The target is the cyclophilin TM1367-like domain-containing protein from Spirochaeta thermophila.

Target sequence: MKVRLVIDEEVFEAELFDTPLGRAIAALLPVEGRGAFWGSEIYFPIALRRSLERPQELVQPGDLAYWPGGPSFCIFWGPTPISGPGEIRPASEVEVFGRITSDLAGFDRVKRPVVRVERVE

Starting minibinder sequence: QSAAERARLFRGLQEPESEEELEENFERLVELYREDPEDFHVRRLVDALKARFARGDGSAREYARRLEELQ

Co-folded model of the target and the binder:
């Protein structure tokens, strides 16, 4: 499923995976919130509580992930404060449910952690 | 608590100038968690520090255990 992320004044294109989690997130859209930066991550709360089916301790640039600790929608584009060299490490286990498909350079211009996520079409 | 306080605690718990400063910051974190266990900013801090402490030496791992018991 194609989605649009509007973060501060920047627009990103992304896709949600066709997984149980990806479908659960898609069912919530549109979502919006004011979150927080955590290194090269923005996370904001969402009204979804569920167990992780495919937990991960590491993610890739552009990954969209669910963090049950918030619970939160997490957006990664680079290292977090606990990342080691060459890795992107979330605060605790997450499950990746999508990925940004457009250029990540726009994150350099994001100043406020205000996010809106909507379906395309 | 404010975003500035959370940043100071995160830094002070990872790079303390003394064992006394480490313990003081830890007790403040525990206090914040107990005041509102559902605050997602504080929950993020607890998760991140627990992961970081668990990867450290025996002293740091004791702090990780204390955070695990807090939750």

All structures and binding outcomes described here came from computation rather than from experiment.

## Candidate 1: D47R

The edit D47R, in the binder's third helix, was predicted to make the starting design bind far more weakly. The aspartate had hydrogen-bonded to target W67 and S92 and rested against both, as well as against A91. With arginine there, the binder could not be placed reliably on the target. A long, positive side chain probably could not fit where a short acid had accepted hydrogen bonds.

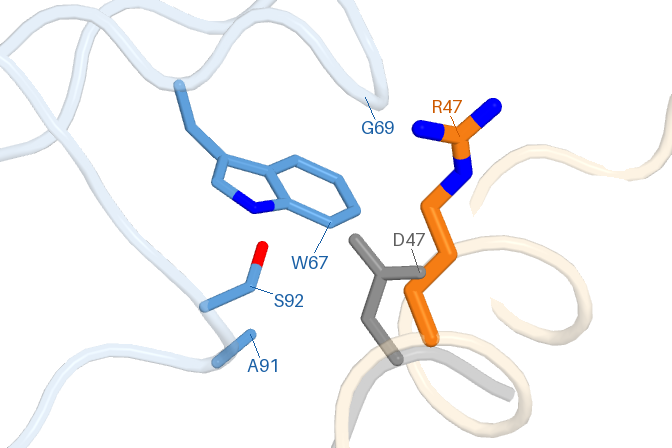
D47R is shown with the old side chain in gray, the new one in orange, and target W67, G69, A91 and S92 in blue. The close-ups each come from a single predicted structure, whose polar contacts are dashed; a bond that most other predictions lack is treated as absent in the text.

## Candidate 2: D47N and R52M

With D47N and R52M together, the binder was predicted to bind more weakly than the starting design. Binder R52, also in helix 3, had only grazed target I82, and the new complex was too uncertain to interpret. Asparagine keeps the size of aspartate but loses the charge and swaps an acceptor oxygen for a donor group. That may have disturbed the bonds to target W67 and S92, although neither edit was tested alone.

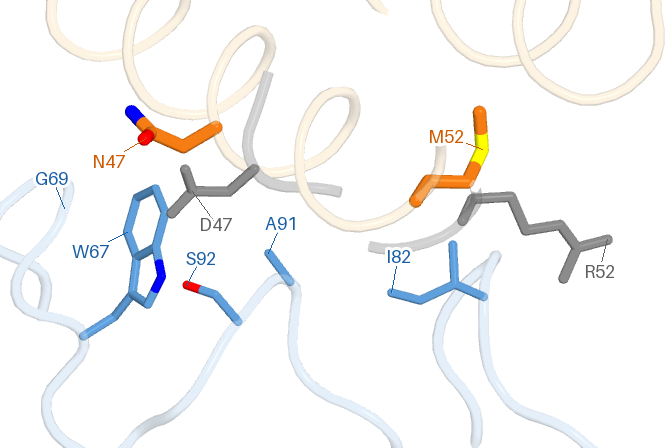
D47N and R52M are shown with target W67, G69, I82, A91 and S92.

## Candidate 3: R43S

R43S gave a candidate predicted to bind more weakly than the starting design. From helix 3, the arginine had donated a hydrogen bond to the backbone of G69 in a target loop. No dependable binding arrangement emerged with serine, which can also donate a hydrogen bond but was probably too short to reach.

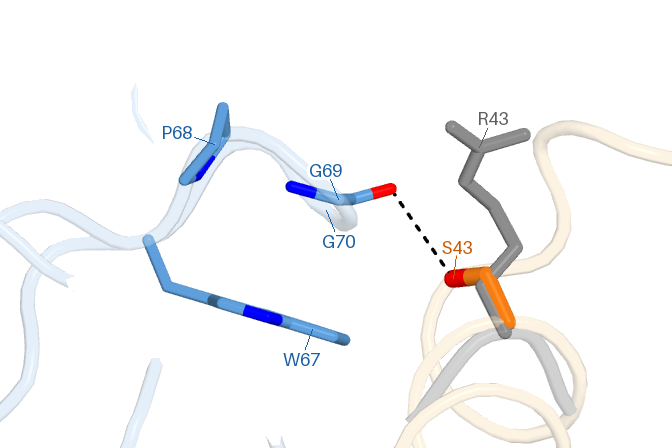
R43S appears beside target W67, P68, G69 and G70.

## Candidate 4: D47I

The D47I candidate was predicted to bind more weakly than the starting design. Its position on the target was unresolved. Isoleucine offers a branched hydrocarbon surface but no side-chain atoms that could replace the aspartate's hydrogen bonds to target W67 and S92, which suggested that this site needed polar chemistry.

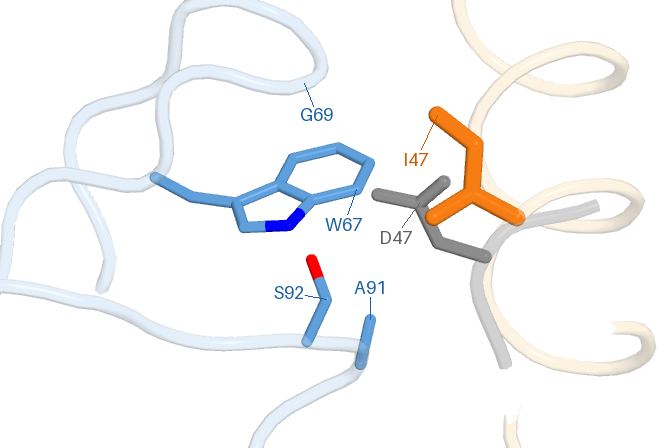
D47I is drawn with target W67, G69, A91 and S92.

## Candidate 5: R44L and D47I

Combining R44L with D47I produced a binder predicted to bind much more weakly than the starting design. Binder R44, in helix 3, had lain among target W38, Y43, W67 and A91 and formed a salt bridge with target E41. The edited binder had no well-defined placement. Because D47I alone had cost less, the extra damage pointed to R44L, plausibly because leucine lacks both the reach and the charge of arginine.

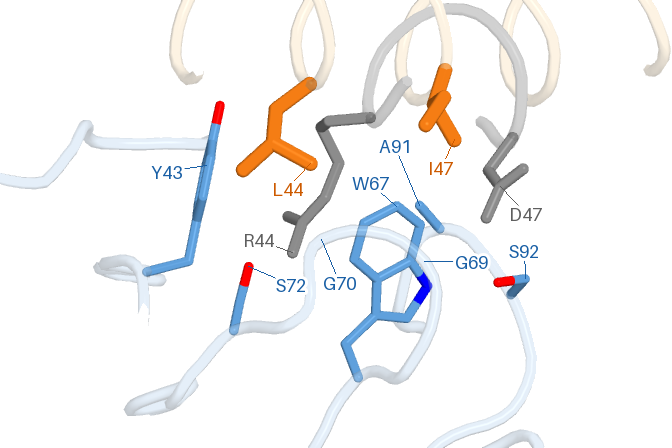
R44L and D47I are shown among target residues including Y43, W67, A91 and S92.

## Candidate 6: F40I

With F40I in helix 3, the binder was predicted to bind more tightly than the starting design. Phenylalanine had leaned against Y43 and P45 on a target strand. Isoleucine kept both contacts and added target G70, while the neighboring binder residue H41 settled against target Y43 and hydrogen-bonded to it. The smaller hydrophobic side chain may have let this part of the helix seat better. F40I was carried forward in the best design so far.

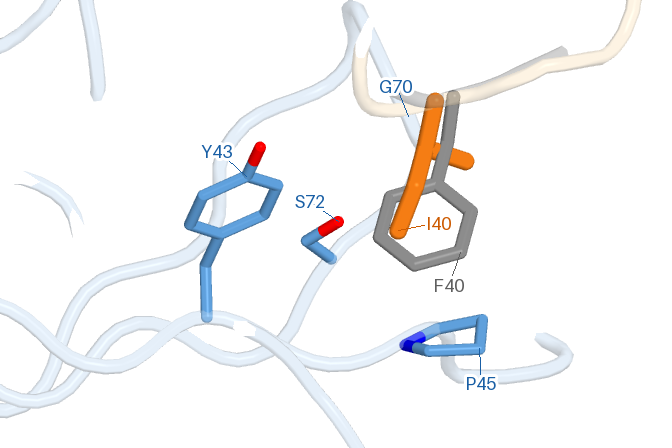
F40I appears with target Y43, P45, G70 and S72.

## Candidate 7: A48V

Adding A48V gave a candidate predicted to bind far more weakly than the best design so far. The alanine, in helix 3, had nestled against target W38, I82 and A91, whereas valine yielded no trustworthy complex. Those neighbors are hydrophobic, so the likely difficulty was size: there may have been no room for two more methyl groups so close to the binder's backbone.

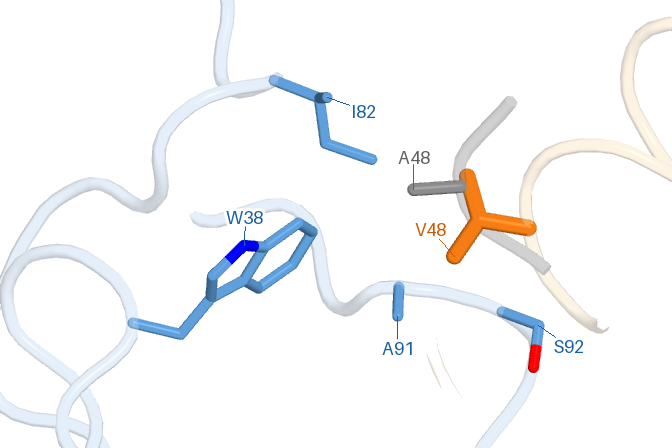
A48V is shown with target W38, I82, A91 and S92.

## Candidate 8: D47Q

After the edit D47Q, the binder was predicted to bind much more weakly than the best design so far. Glutamine still touched target W67, but the hydrogen bonds to W67 and S92 were gone, as was the close fit against target A91 and S92. Polarity alone seemed insufficient, and the site probably depended on the short reach and charge of aspartate together.

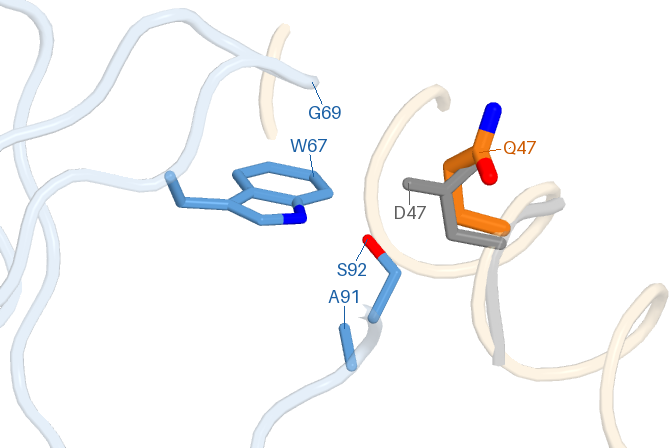
D47Q is drawn beside target W67, G69, A91 and S92.

## Candidate 9: A48G

The A48G candidate was predicted to bind more tightly than the best design so far. Without the alanine methyl group, this position made only faint contact with target W38, I82 and A91, but binder F10 in helix 1 gained a contact with W38. Taken with the valine result, this suggested a cramped spot where removing bulk helped other residues reach the target. A48G was kept alongside F40I.

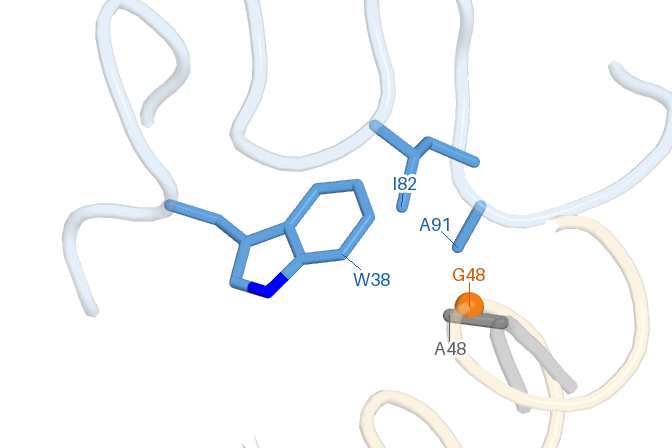
A48G appears with target W38, I82 and A91.

## Candidate 10: F10L and R52H

Made together, F10L and R52H were predicted to make the binder bind more tightly than the best design so far. Binder F10 had contacted target W38, P81 and I82, and leucine retained W38 and P81. Binder position 52 remained marginal, with arginine brushing target P81 and I82 and histidine only I82.

Elsewhere, binder Q14 gained a hydrogen bond to the backbone of target P81, and binder L45 came to rest against target W38. A smaller residue at position 10 may have allowed this adjustment, but the gain could not be assigned to either edit. Both were carried forward.

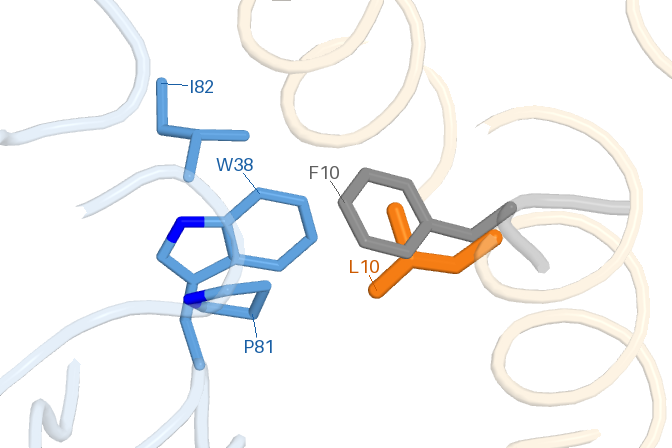
F10L is shown with target W38, P81 and I82.

## Candidate 11: R43M and G48F

The pair R43M and G48F left the binder predicted to bind far more weakly than the best design so far. No reliable bound structure was obtained. Methionine cannot supply the arginine's hydrogen bond to target G69, and phenylalanine put a large ring where glycine had faced target W38, I82 and A91. Crowding would fit the earlier results at binder position 48, though either edit could have contributed.

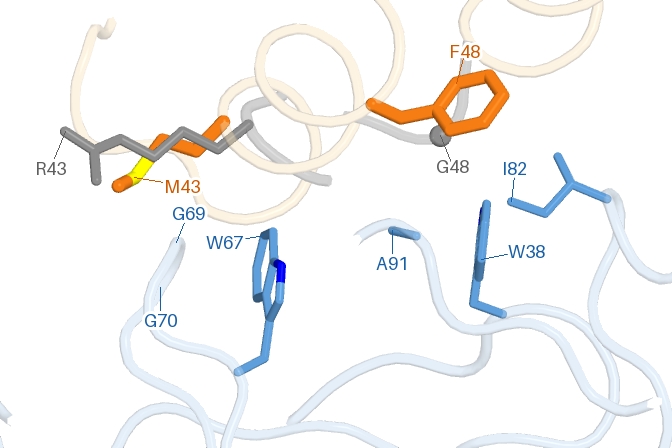
R43M and G48F are drawn with target W38, W67, G69, G70, I82 and A91.

## Candidate 12: R44F

Compared with the best design so far, the R44F candidate was predicted to bind more weakly. Phenylalanine preserved the contacts with target W38, Y43, W67 and A91 but gave up the salt bridge to target E41. Binder D47 also lost its hydrogen bond to target W67. Arginine probably suited this site because it could both lie against aromatic rings and pair with the acid among them.

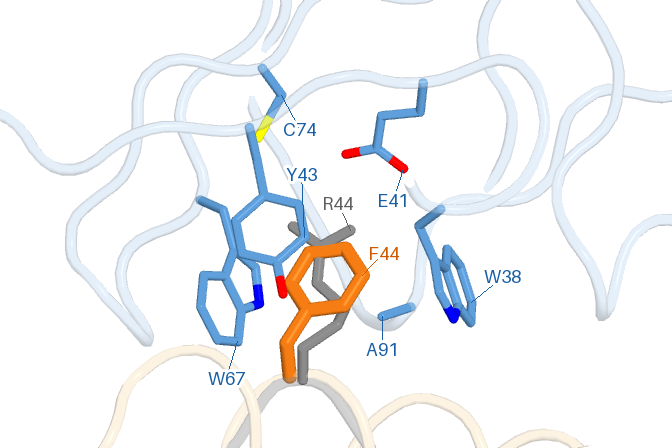
R44F is shown among target W38, E41, Y43, W67, C74 and A91.

## Candidate 13: L10M

L10M left predicted binding essentially unchanged. Methionine kept the leucine's contact with target P81 but not the one with W38, and binder L45 lost its contact with that tryptophan too. These losses did not explain the even outcome. The best design so far retained L10.

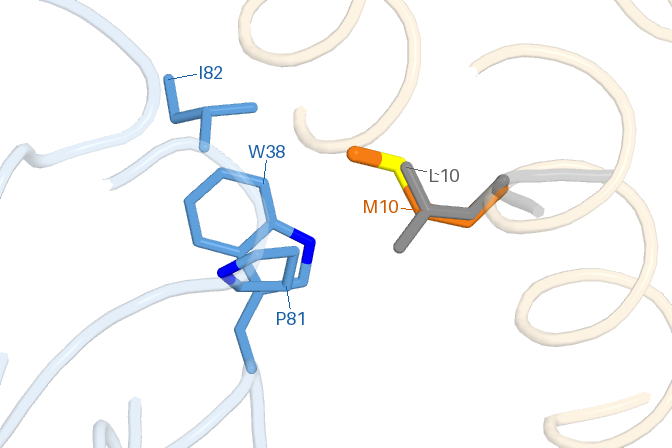
L10M appears beside target W38, P81 and I82.

## Candidate 14: L45I

With L45I in helix 3, the binder was predicted to bind more weakly than the best design so far. Leucine had lain against target W38, whereas isoleucine scarcely reached it. The two have the same atoms, but isoleucine branches nearer the backbone, which probably left less of its surface facing the ring.

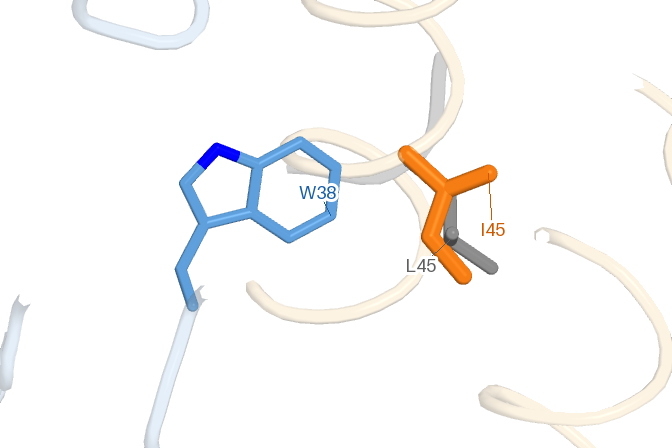
L45I is drawn with target W38.

## Candidate 15: R55D

The charge reversal R55D, in helix 3, gave a candidate predicted to bind more weakly than the best design so far. Binder R55 had sat near target R89, another positive residue, so an acid might have seemed a better partner. However, R55 had also rested against R89 and hydrogen-bonded to the backbone of target I82. Aspartate made no lasting target contact, and losing those interactions apparently outweighed any relief from repulsion.

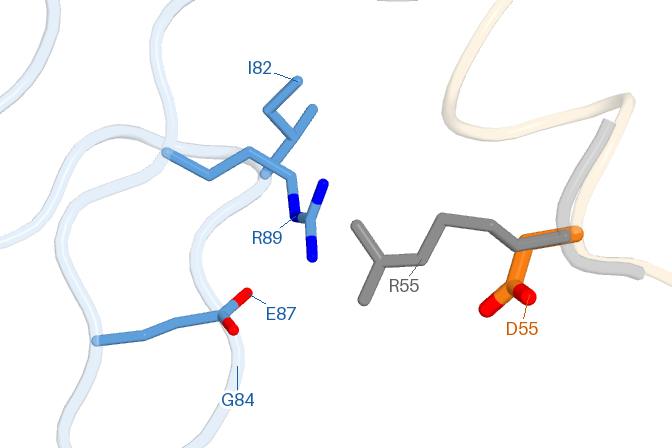
R55D is shown with target I82, G84, E87 and R89.

## Candidate 16: I40L

The I40L candidate was predicted to bind about as tightly as the best design so far. Leucine met target Y43, P45 and G70 just as isoleucine had, suggesting that this patch accepted either branching pattern. Binder R55 gained a salt bridge with target E87, without an evident net benefit. I40 stayed in place.

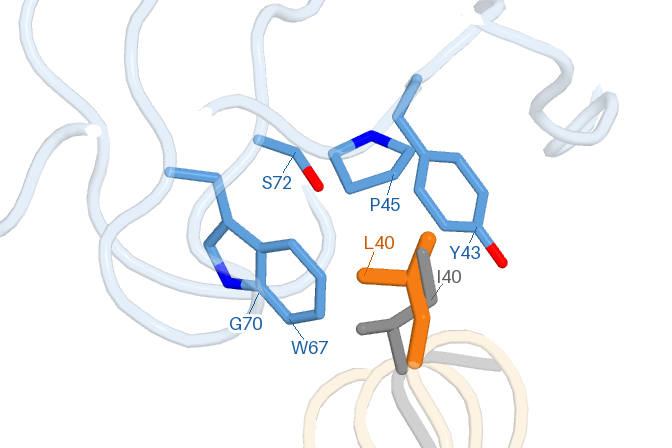
I40L appears with target Y43, P45, W67, G70 and S72.

## Candidate 17: R43H and L45I

Carrying both R43H and L45I, the binder was predicted to bind far more weakly than the best design so far. Histidine kept a hydrogen bond to the backbone of target G69 and pressed against G69 and W67, while binder I45 this time maintained contact with target W38. Binder D47, however, lost its hydrogen bond to W67. Since L45I alone had been less costly, R43H probably added to the loss, perhaps because its ring disturbed that bond.

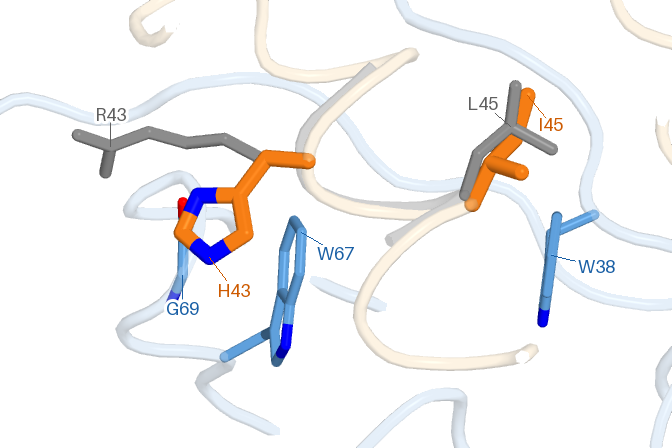
R43H and L45I are drawn with target W38, W67 and G69.

## Candidate 18: R43F

R43F was predicted to make the binder bind more weakly than the best design so far. Phenylalanine lay against target W67 and G69 but could not hydrogen-bond to the G69 backbone. Binder Q14 gained a contact with target P81, while binder D47 lost its hydrogen bond to target W67 and its contact with A91. As with histidine, a ring at this position seemed to gain contact at the expense of the aspartate one helical turn away.

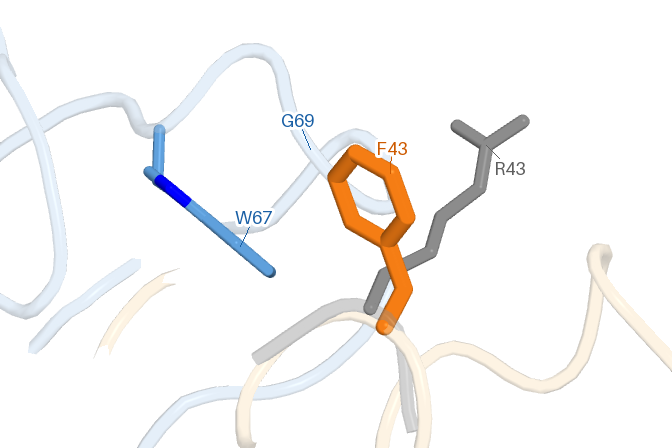
R43F is shown beside target W67 and G69.

## The final design and what the target favors

The best design overall was candidate 10, which carried F10L, F40I, A48G and R52H and was predicted to bind far more tightly than the starting design. Its interface was modelled with confidence.

Final sequence: QSAAERARLLRGLQEPESEEELEENFERLVELYREDPEDIHVRRLVDGLKAHFARGDGSAREYARRLEELQ

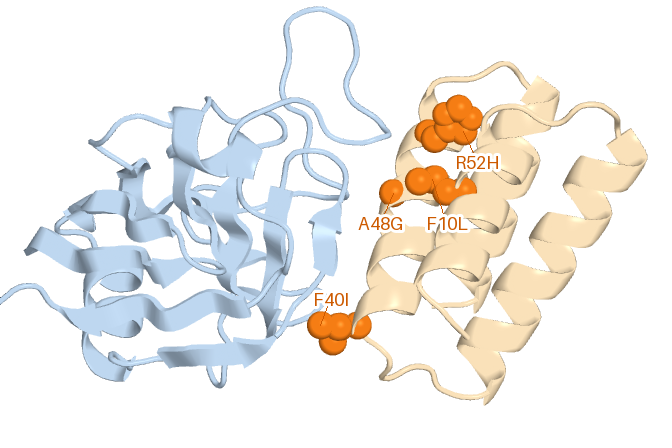
The whole final complex is shown with the target in pale blue, the binder in pale orange, and the side chains that differ from the start as orange spheres.

The predictions favored three charged residues at the center of the binder's third helix. Position 47 did best as aspartate, bonded to target W67 and S92, and position 44 as arginine, lying among the target's aromatic residues and paired with E41. Position 43 also did best as arginine, which reached the backbone of target G69 while leaving the aspartate's bonds intact. Farther along the binder, R55 was preferred to aspartate despite the nearby target R89.

Around these residues, the predictions favored medium-sized hydrophobic side chains on the binder: isoleucine or leucine at 40 against target Y43 and P45, leucine at 45 against target W38, and leucine or methionine at 10 against target P81. Binder position 48 did best as glycine. Binder H41 and Q14 added hydrogen bonds to target Y43 and the P81 backbone, though neither was edited, and H52 had no demonstrated role of its own.

The binder edits to avoid, on these predictions, were any replacement of D47, added bulk at 48, a short side chain or a ring at 43, isoleucine at 45, and trading the charge at 44 for hydrophobic contact alone.